Antibody variants against an actinomycete carrier domain

The target is a carrier domain-containing protein from Actinomycetes.

Target sequence: MTVSELHHDLAGLVVEASDGQISAADALAEPESLGLLGLTSLGYVRLIQAVEHRYGVVVEPDDDVSGLDTVPALADYLHSRGV

Starting antibody Fv, numbered sequentially along each chain: VH: EVQLQQSGPELVKPGASVKVSCKASGYFYSHDAIYWVKQNHGESLEWIAYIEAGSGATFYNQKFQGKATVTLDKSSSTAFMHLNSLTSEDSAVYYCARLDLWTEFWGQGTLVTVSA VL: QAVVTQESALTTSPGETVTLTCRSSTGPVTDNEFFNWVQEKPDHLFSGLIGVTMKRLPGVPARFSGSLTGDKAVLTITGAQTEDEAIYFCALLSDDSVVFGGGTKLTVL

This is the structural model for those sequences.
């Protein structure tokens, strides 16, 4: 999967995790934090669960998740896991 | 290790206000939330309020609307709960809890005693 | 407005498997709702055990597990220890609220 395809795929998961309150275009463009777009703490949980299911990864409770705040950061995390 | 440190006990008169602090040992991430809990005489727990670190949004249990105000200062990694117009029914132990994705950390509790 | 119901008290013995249950008055949880489990030990010591209904938190002994069975969240202690004597609360979390159960006092004799 190309970097552009992965970013768009992840933006779609953000749309789902936010129940459509965050657009894919806004998710792709956000440089600092999806929380600034209104993603809730449980929205983040739903997003991580969707990522786990979609890409067959497991995010452990003690993983360094401090940078999982944007689409590019999620893409980098997945790339480090062989996605 | 201690993840949340709450401010010390408060002994106050009816009608007074208190501000309880809850300091995290690390940064609040945008996916974090802090929620506040009252532990009643019968040891039951009541949720008071919830604050999102990312959006700054607040949500209150209707029972505590107007009684409690919660804030979060990301630069000091500290959450606050202000309780106003205290009565003896507000005497309780109050906790903060940090929700960090699926993990959850609790403060040690703050005893508030309202006595004439 | 949801009410979360737990057993008020349970008694077990060291080495036994015990299950604690937690049920919402509004029926089965939606995809936007989760149960958390929290242990209260003497002197008001609260520790998270299970998040997102089933995920054991870091440092929690492997004998603790969370599951959903039918319309109930279940906390299972496989091989209970005397130090597991505590009060166990479940909480139903949604985007804008937290609802606690009444707590289950577990006695280990």
């Amino acid at each position: 999967m190309t970097v552009s395809e992965l970013h768009h795929d992840l933006a779609g998961l953000v749309v789902e995790a936010s129940d459509g309150q965050i657009s894919a275009a806004d998710a792709l463009a956000e440089p600092e934090s999806l929380g600034l777009l209104g993603l809730t703490s449980l929205g983040y949980v739903r997003l991580i669960q969707a990522v786990e299911h979609r890409y067959g990864v497991v995010v452990e409770p003690d993983d360094d998740v401090s940078g999982l705040d944007t689409v590019p950061a999620l893409a980098d995390y997945l790339h480090s896991r062989g996605v | 290790e201690v993840q949340l440190q709450q401010s010390g006990p408060e002994l106050v008169k009816p009608g007074a206000s208190v501000k309880v602090s809850c300091k995290a040992s690390g940064y609040f991430y945008s996916h974090d939330a802090i929620y506040w809990v009252k532990q009643n005489h019968g040891e039951s727990l009541e949720w008071i309020a919830y604050i999102e670190a990312g959006s700054g949004a607040t949500f209150y249990n209707q029972k505590f609307q107007g009684k409690a105000t919660v804030t979060l200062d990301k630069s000091s990694s500290t959450a606050f709960m202000h309780l106003n117009s205290l009565t003896s029914e507000d005497s309780a132990v109050y906790y903060c809890a940090r929700l960090d994705l699926w993990t959850e950390f609790w403060g040690q509790g703050t005893l508030v005693t309202v006595s004439a | 407005q949801a009410v979360v119901t737990q057993e008020s008290a349970l008694t077990t013995s060291p080495g036994e498997t015990v299950t604690l249950t937690c049920r919402s008055s509004t029926g089965p949880v939606t995809d936007n709702e989760f149960f958390n489990w929290v242990q209260e030990k003497p002197d008001h010591l609260f520790s998270g055990l299970i998040g997102v209904t089933m995920k054991r938190l870091p440092g929690v002994p492997a004998r603790f597990s969370g599951s959903l069975t039918g319309d109930k969240a279940v906390l299972t202690i496989t091989g209970a220890q005397t130090e597991d004597e505590a009060i166990y609360f479940c909480a139903l979390l949604s985007d804008d609220s937290v609802v606690f159960g009444g707590g289950t006092k577990l006695t280990v004799l």

The structures and binding outcomes here are all predictions, with no experimental measurements behind them.

1. VH Glu52 lies against target Thr40 and Ser41 and hydrogen-bonds to the Ser41 backbone. Is VH p.Glu52Val predicted to be beneficial, detrimental or neutral? Strongly detrimental. Valine reaches only Thr40, and VH Ser30 and VL Asp95 also lose hydrogen bonds. A short, nonpolar side chain cannot accept the backbone hydrogen bond, which probably anchors this region. The starting design remains the parent.

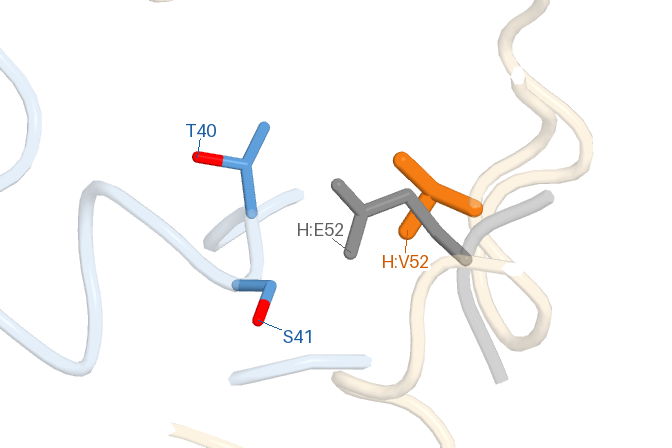
VH p.Glu52Val beside target Thr40 and Ser41, with the old side chain gray, the new one orange and target residues blue. Each close-up shows one of several predicted models, with close polar atoms joined by dashes; the text follows the consensus of the predictions, so the two can differ.

2. VH His31 contacts target Tyr44 and Val65, with a backbone hydrogen bond to Ser41, while VH Ser55 grazes Gly35. Would VH p.His31Phe with p.Ser55Thr leave predicted binding unaffected? Yes, essentially. Phenylalanine repeats histidine's contacts, apparently one ring substituting for another, and threonine meets target Gly38. Neither change is kept.

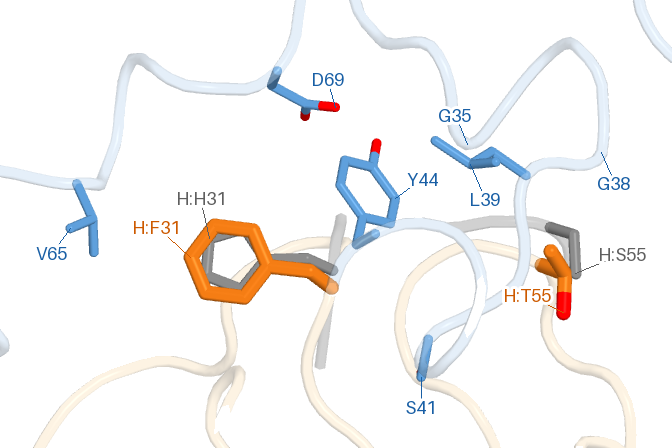
VH p.His31Phe and p.Ser55Thr with target Gly35, Gly38, Ser41, Tyr44 and Val65.

3. VH Ser55 skims target Gly35, VL Pro58 touches Pro61, and VL Asp95 bonds to Thr40 and Arg46. If we make VH p.Ser55Trp, VL p.Pro58Tyr and VL p.Asp95Ser, do we lose predicted affinity? Yes, it falls, so the parent stays. Tryptophan covers target Gly35 and Leu36, and tyrosine retains Pro61, but serine loses the Thr40 hydrogen bond and Arg46 salt bridge. Removing that charge pair is a plausible cause, though it is not tested separately.

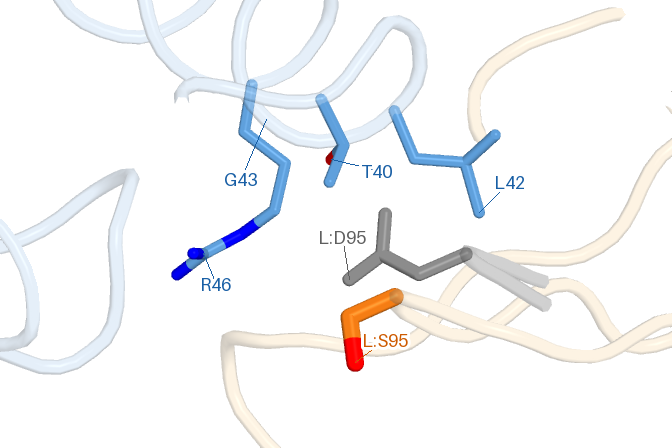
VL p.Asp95Ser with target Thr40, Leu42 and Arg46.

4. VH His31 sits by target Ser41, Tyr44 and Val65, while VH Asp100 has no steady contact. What happens to predicted affinity with VH p.His31Phe and p.Asp100Trp? It rises, and this variant becomes the parent. Tryptophan lies across target Pro61, Val65 and Ser66. Phenylalanine keeps the Ser41 backbone bond and now contacts Leu34, Gly35, Leu39, Thr40, Tyr44 and Asp69. It lacks this reach in variant 2, so the two rings may cooperate to bury nonpolar surface.

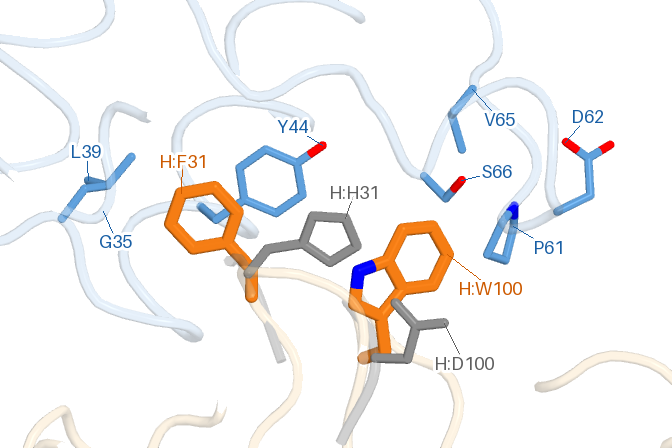
VH p.His31Phe and p.Asp100Trp with target Gly35, Leu39, Tyr44, Pro61, Val65 and Ser66.

5. VL Ser94 only brushes target Leu42. Which label fits VL p.Ser94Thr: beneficial, detrimental or neutral? Neutral, by prediction. Threonine touches Leu42 just as lightly, so its extra methyl group seems to find little to bury. The parent stands.

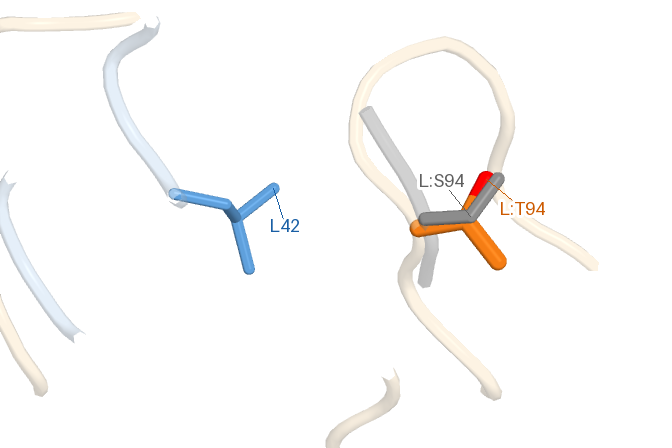
VL p.Ser94Thr beside target Leu42.

6. VL Thr53 makes no lasting target contact. Is it true that VL p.Thr53Gly leaves predicted binding unaffected? Yes, more or less. Glycine comes just within reach of target Gln49, and contacts elsewhere are both gained and lost. The threonine side chain appears dispensable, but the change is not adopted here.

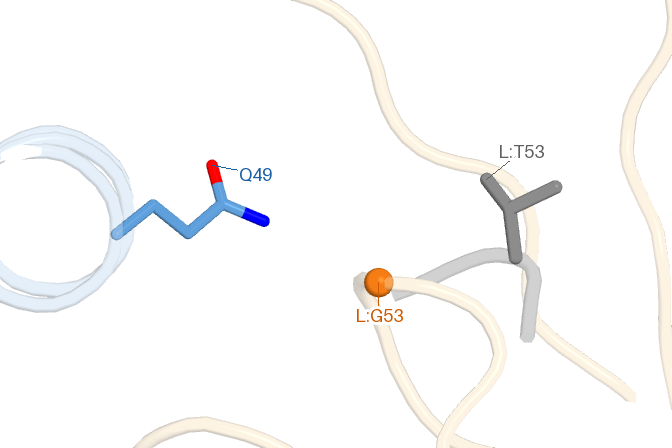
VL p.Thr53Gly near target Gln49, with the old binder laid onto the new pose.

7. VL Ser94 still sits at the edge of target Leu42. Does VL p.Ser94Ala cost predicted affinity? No, affinity is kept, and so is the parent. Alanine makes the same faint contact, suggesting that the serine hydroxyl contributes little.

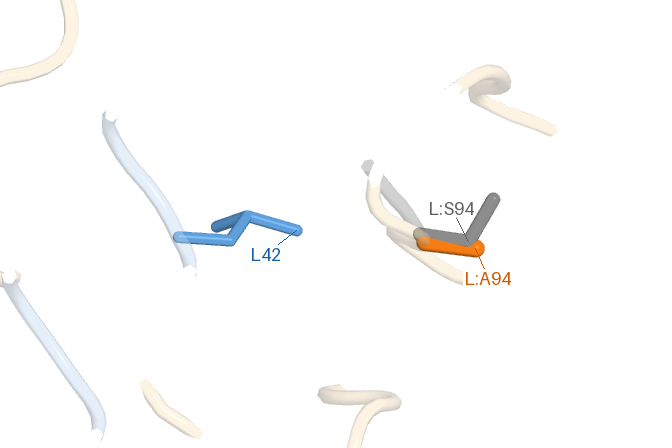
VL p.Ser94Ala beside target Leu42.

8. VH Ser55 grazes target Gly35, while VL Thr53 and VL Leu57 have no steady contacts. How does predicted affinity respond to VH p.Ser55Asn, VL p.Thr53Gly and VL p.Leu57Val? It rises, and all three enter the parent. Asparagine hydrogen-bonds to the Gly35 backbone, glycine skims target Gln49, and valine stays clear, while VL Asn32 lets go of Arg46. With the glycine change neutral alone, the longer reach of asparagine's amide is an attractive explanation, but an unproven one.

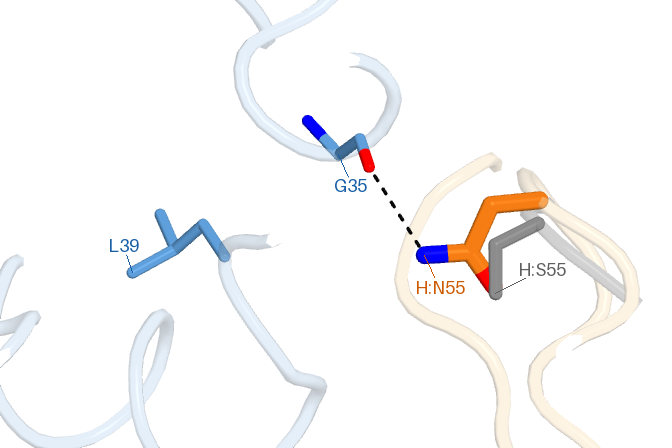
VH p.Ser55Asn with target Gly35 and Leu39.

9. VH Leu99 lightly touches target Ser41 and Leu42. Should VH p.Leu99Ile be called beneficial, detrimental or neutral? The prediction is beneficial, and this becomes the parent. Isoleucine only brushes Ser41, and VH Trp100 loses contact with target Tyr44, so the contacts do not explain the gain. Branching nearer the backbone might help shape this loop, CDR-H3.

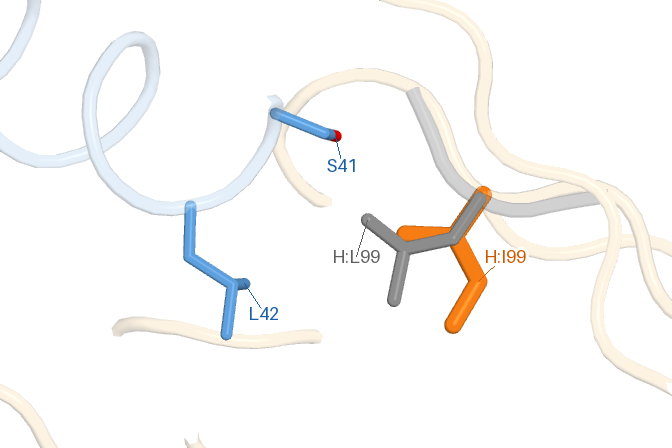
VH p.Leu99Ile with target Ser41 and Leu42.

10. VH Trp102 rests on target Ile48, Val59 and Pro61. Would binding be unaffected by VH p.Trp102Val? No, it is predicted to drop sharply, and the change is discarded. Valine retains only Pro61, and neighboring VH Trp100 and VH Leu101 lose contacts too. Although nonpolar, valine is probably too small to span this hydrophobic patch.

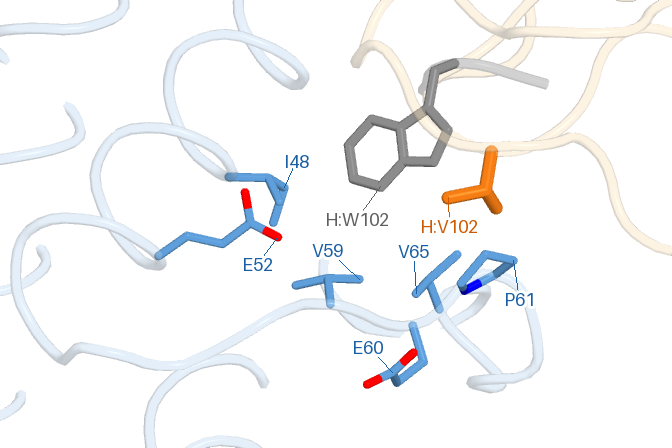
VH p.Trp102Val with target Ile48, Val59 and Pro61.

11. VL Phe34 contacts target Leu42, Val45 and Arg46, while VL Leu93 grazes Leu42. If we make VL p.Phe34Leu and p.Leu93Tyr, do we lose affinity? No, predicted affinity is about the same. Leucine keeps only Val45, but tyrosine settles against Leu42, so one ring may compensate for the loss of the other. The parent is unchanged.

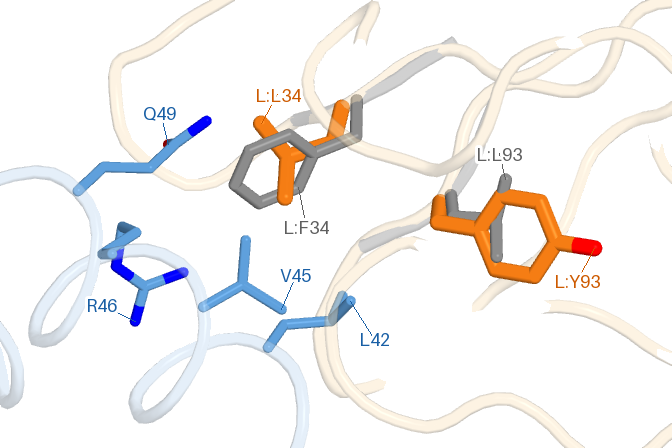
VL p.Phe34Leu and p.Leu93Tyr with target Leu42, Val45 and Arg46.

12. VH Tyr29 hydrogen-bonds to target Asp63 and touches Ser66, VH Phe31 spreads from Leu34 to Tyr44 and Asp69, and VH Ile34 has no steady contact. What do VH p.Tyr29Phe, p.Phe31Ile and p.Ile34Met do to predicted affinity? It falls, and none is kept. Phenylalanine, lacking tyrosine's hydroxyl, makes no steady contact, nor does methionine. Isoleucine retains only target Tyr44 and Asp69. Either the missing hydrogen bonds or the reduced packing could be responsible.

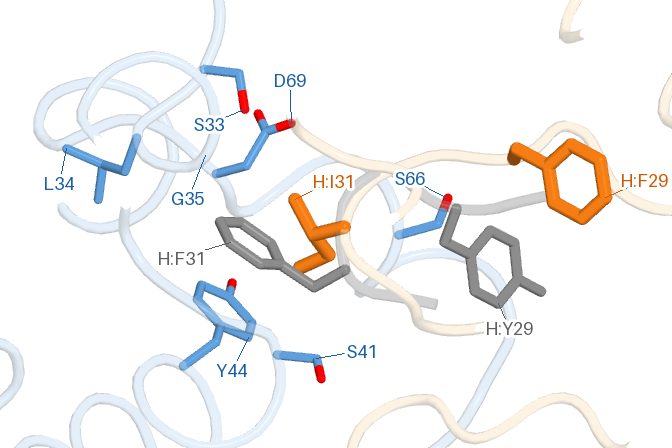
VH p.Phe31Ile and p.Tyr29Phe with target Leu34, Gly35, Ser41, Tyr44, Ser66 and Asp69.

13. VH Phe31 makes the same broad contact, VH Ala33 skims target Ser41, and VH Asn55 bonds to the Gly35 backbone. Are VH p.Phe31Ile, p.Ala33Pro and p.Asn55Asp together beneficial, detrimental or neutral? They are predicted to be strongly detrimental, so the parent stays. Proline presses against Ser41, but isoleucine keeps only target Tyr44, and aspartate, which has no amide to donate a hydrogen bond, loses the Gly35 bond. Both variants with VH Ile31 fare worse, hinting that a flat ring fits better, though neither isolates it.

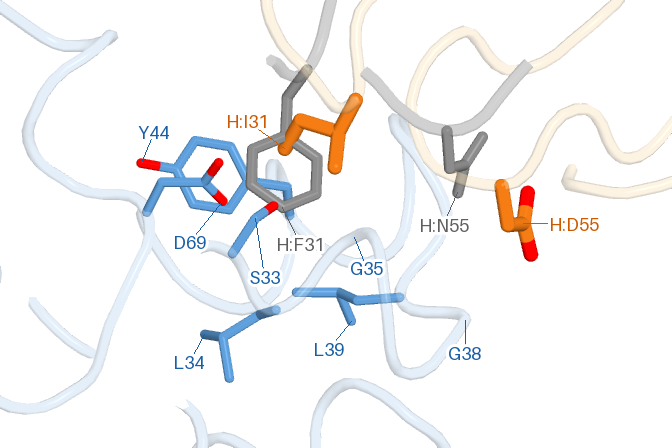
VH p.Phe31Ile and p.Asn55Asp with target Leu34, Gly35, Gly38 and Tyr44.

14. VH Ser30 hydrogen-bonds to target Asp69, VH Tyr35 brushes Leu42, and VL Phe34 covers Leu42, Val45 and Arg46. Would VH p.Ser30Asp, VH p.Tyr35Phe and VL p.Phe34Glu leave predicted binding unaffected? No, it drops, and they are set aside. Aspartate bonds to target Ser33 but sits close to the like-charged Asp69. The new phenylalanine has no steady contact, and glutamate merely grazes Leu42 and Gln49. Repulsion and lost hydrophobic packing may both contribute.

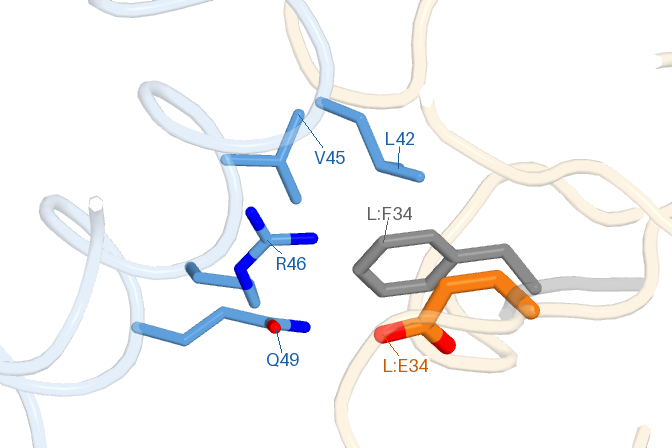
VL p.Phe34Glu with target Leu42, Val45, Arg46 and Gln49.

15. VH Tyr29 engages target Asp63 and Ser66, VH Asn55 bonds to Gly35, and VL Ser94 skims Leu42. Do VH p.Tyr29Asp, VH p.Asn55Phe and VL p.Ser94Asn cost affinity? Yes, predicted affinity falls, leaving the parent in place. Aspartate only brushes target Ser66 and Gly67, phenylalanine lies on Gly35 and Leu36, and asparagine still skims Leu42. The added packing probably fails to repay two lost hydrogen bonds.

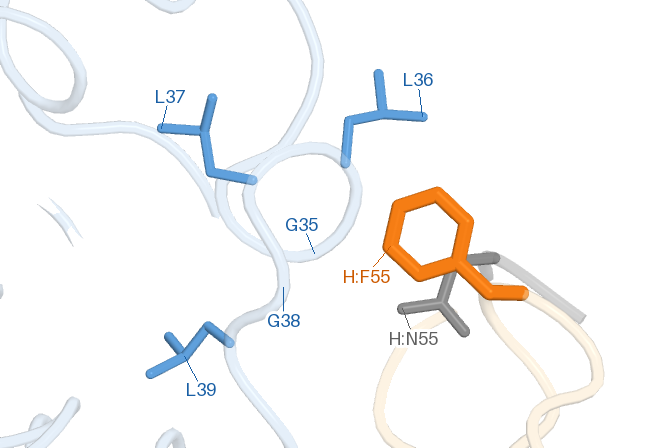
VH p.Asn55Phe with target Gly35 and Leu36.

16. VH Trp100 covers target Pro61, Val65 and Ser66. How does predicted affinity change with VH p.Trp100Asn? It falls, and tryptophan stays. Asparagine makes no steady contact, and VH Phe31 loses target Leu34 and Gly35. This single change supports the idea that the large ring both buries surface and helps position VH Phe31.

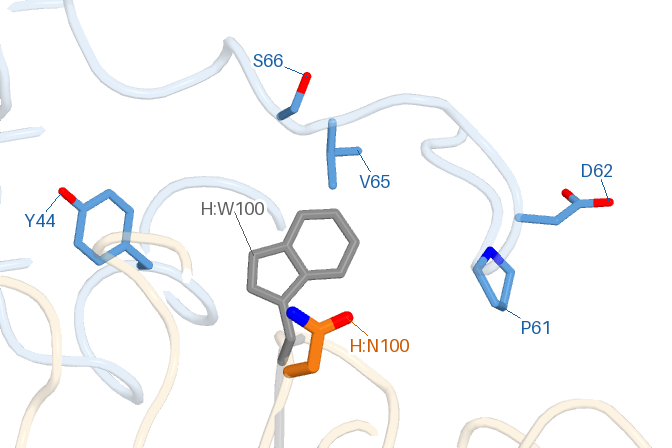
VH p.Trp100Asn with target Pro61, Val65 and Ser66.

Which design is best overall? Variant 9, which is predicted to bind far better than the start, with a confidently modelled interface. It carries VH p.His31Phe, p.Ser55Asn, p.Leu99Ile and p.Asp100Trp, plus VL p.Thr53Gly and p.Leu57Val.

Final sequence: VH: EVQLQQSGPELVKPGASVKVSCKASGYFYSFDAIYWVKQNHGESLEWIAYIEAGNGATFYNQKFQGKATVTLDKSSSTAFMHLNSLTSEDSAVYYCARIWLWTEFWGQGTLVTVSA VL: QAVVTQESALTTSPGETVTLTCRSSTGPVTDNEFFNWVQEKPDHLFSGLIGVGMKRVPGVPARFSGSLTGDKAVLTITGAQTEDEAIYFCALLSDDSVVFGGGTKLTVL

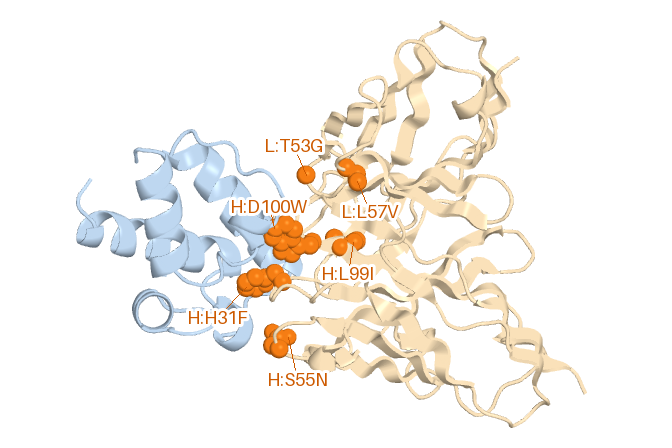
The final complex, with the target pale blue, the binder pale orange and side chains that differ from the start as orange spheres.

What does this target want from a binder? The predictions favor large aromatic side chains on its nonpolar surface: VH Trp102 over target Ile48, Val59 and Pro61, and VH Trp100 over Pro61, Val65 and Ser66, with VH Leu101 between them. They also favor VH Phe31 among target Leu34, Leu39 and Tyr44, hydrophobic cover from VL 34 near Leu42 and Val45, and isoleucine over leucine at VH 99.

Among polar contacts, the best supported is VH Glu52 bonding to the target Ser41 backbone. Evidence from combined changes also favors VH Asn55 at target Gly35, VH Tyr29 at Asp63 and VL Asp95 at Thr40 and Arg46. VL 53 and VL 94 tolerate the small substitutions tried singly. The predictions argue against shrinking either tryptophan or trading those polar contacts for nonpolar ones and, more tentatively, against acidic residues beside target Asp69 or on the Leu42 and Val45 patch.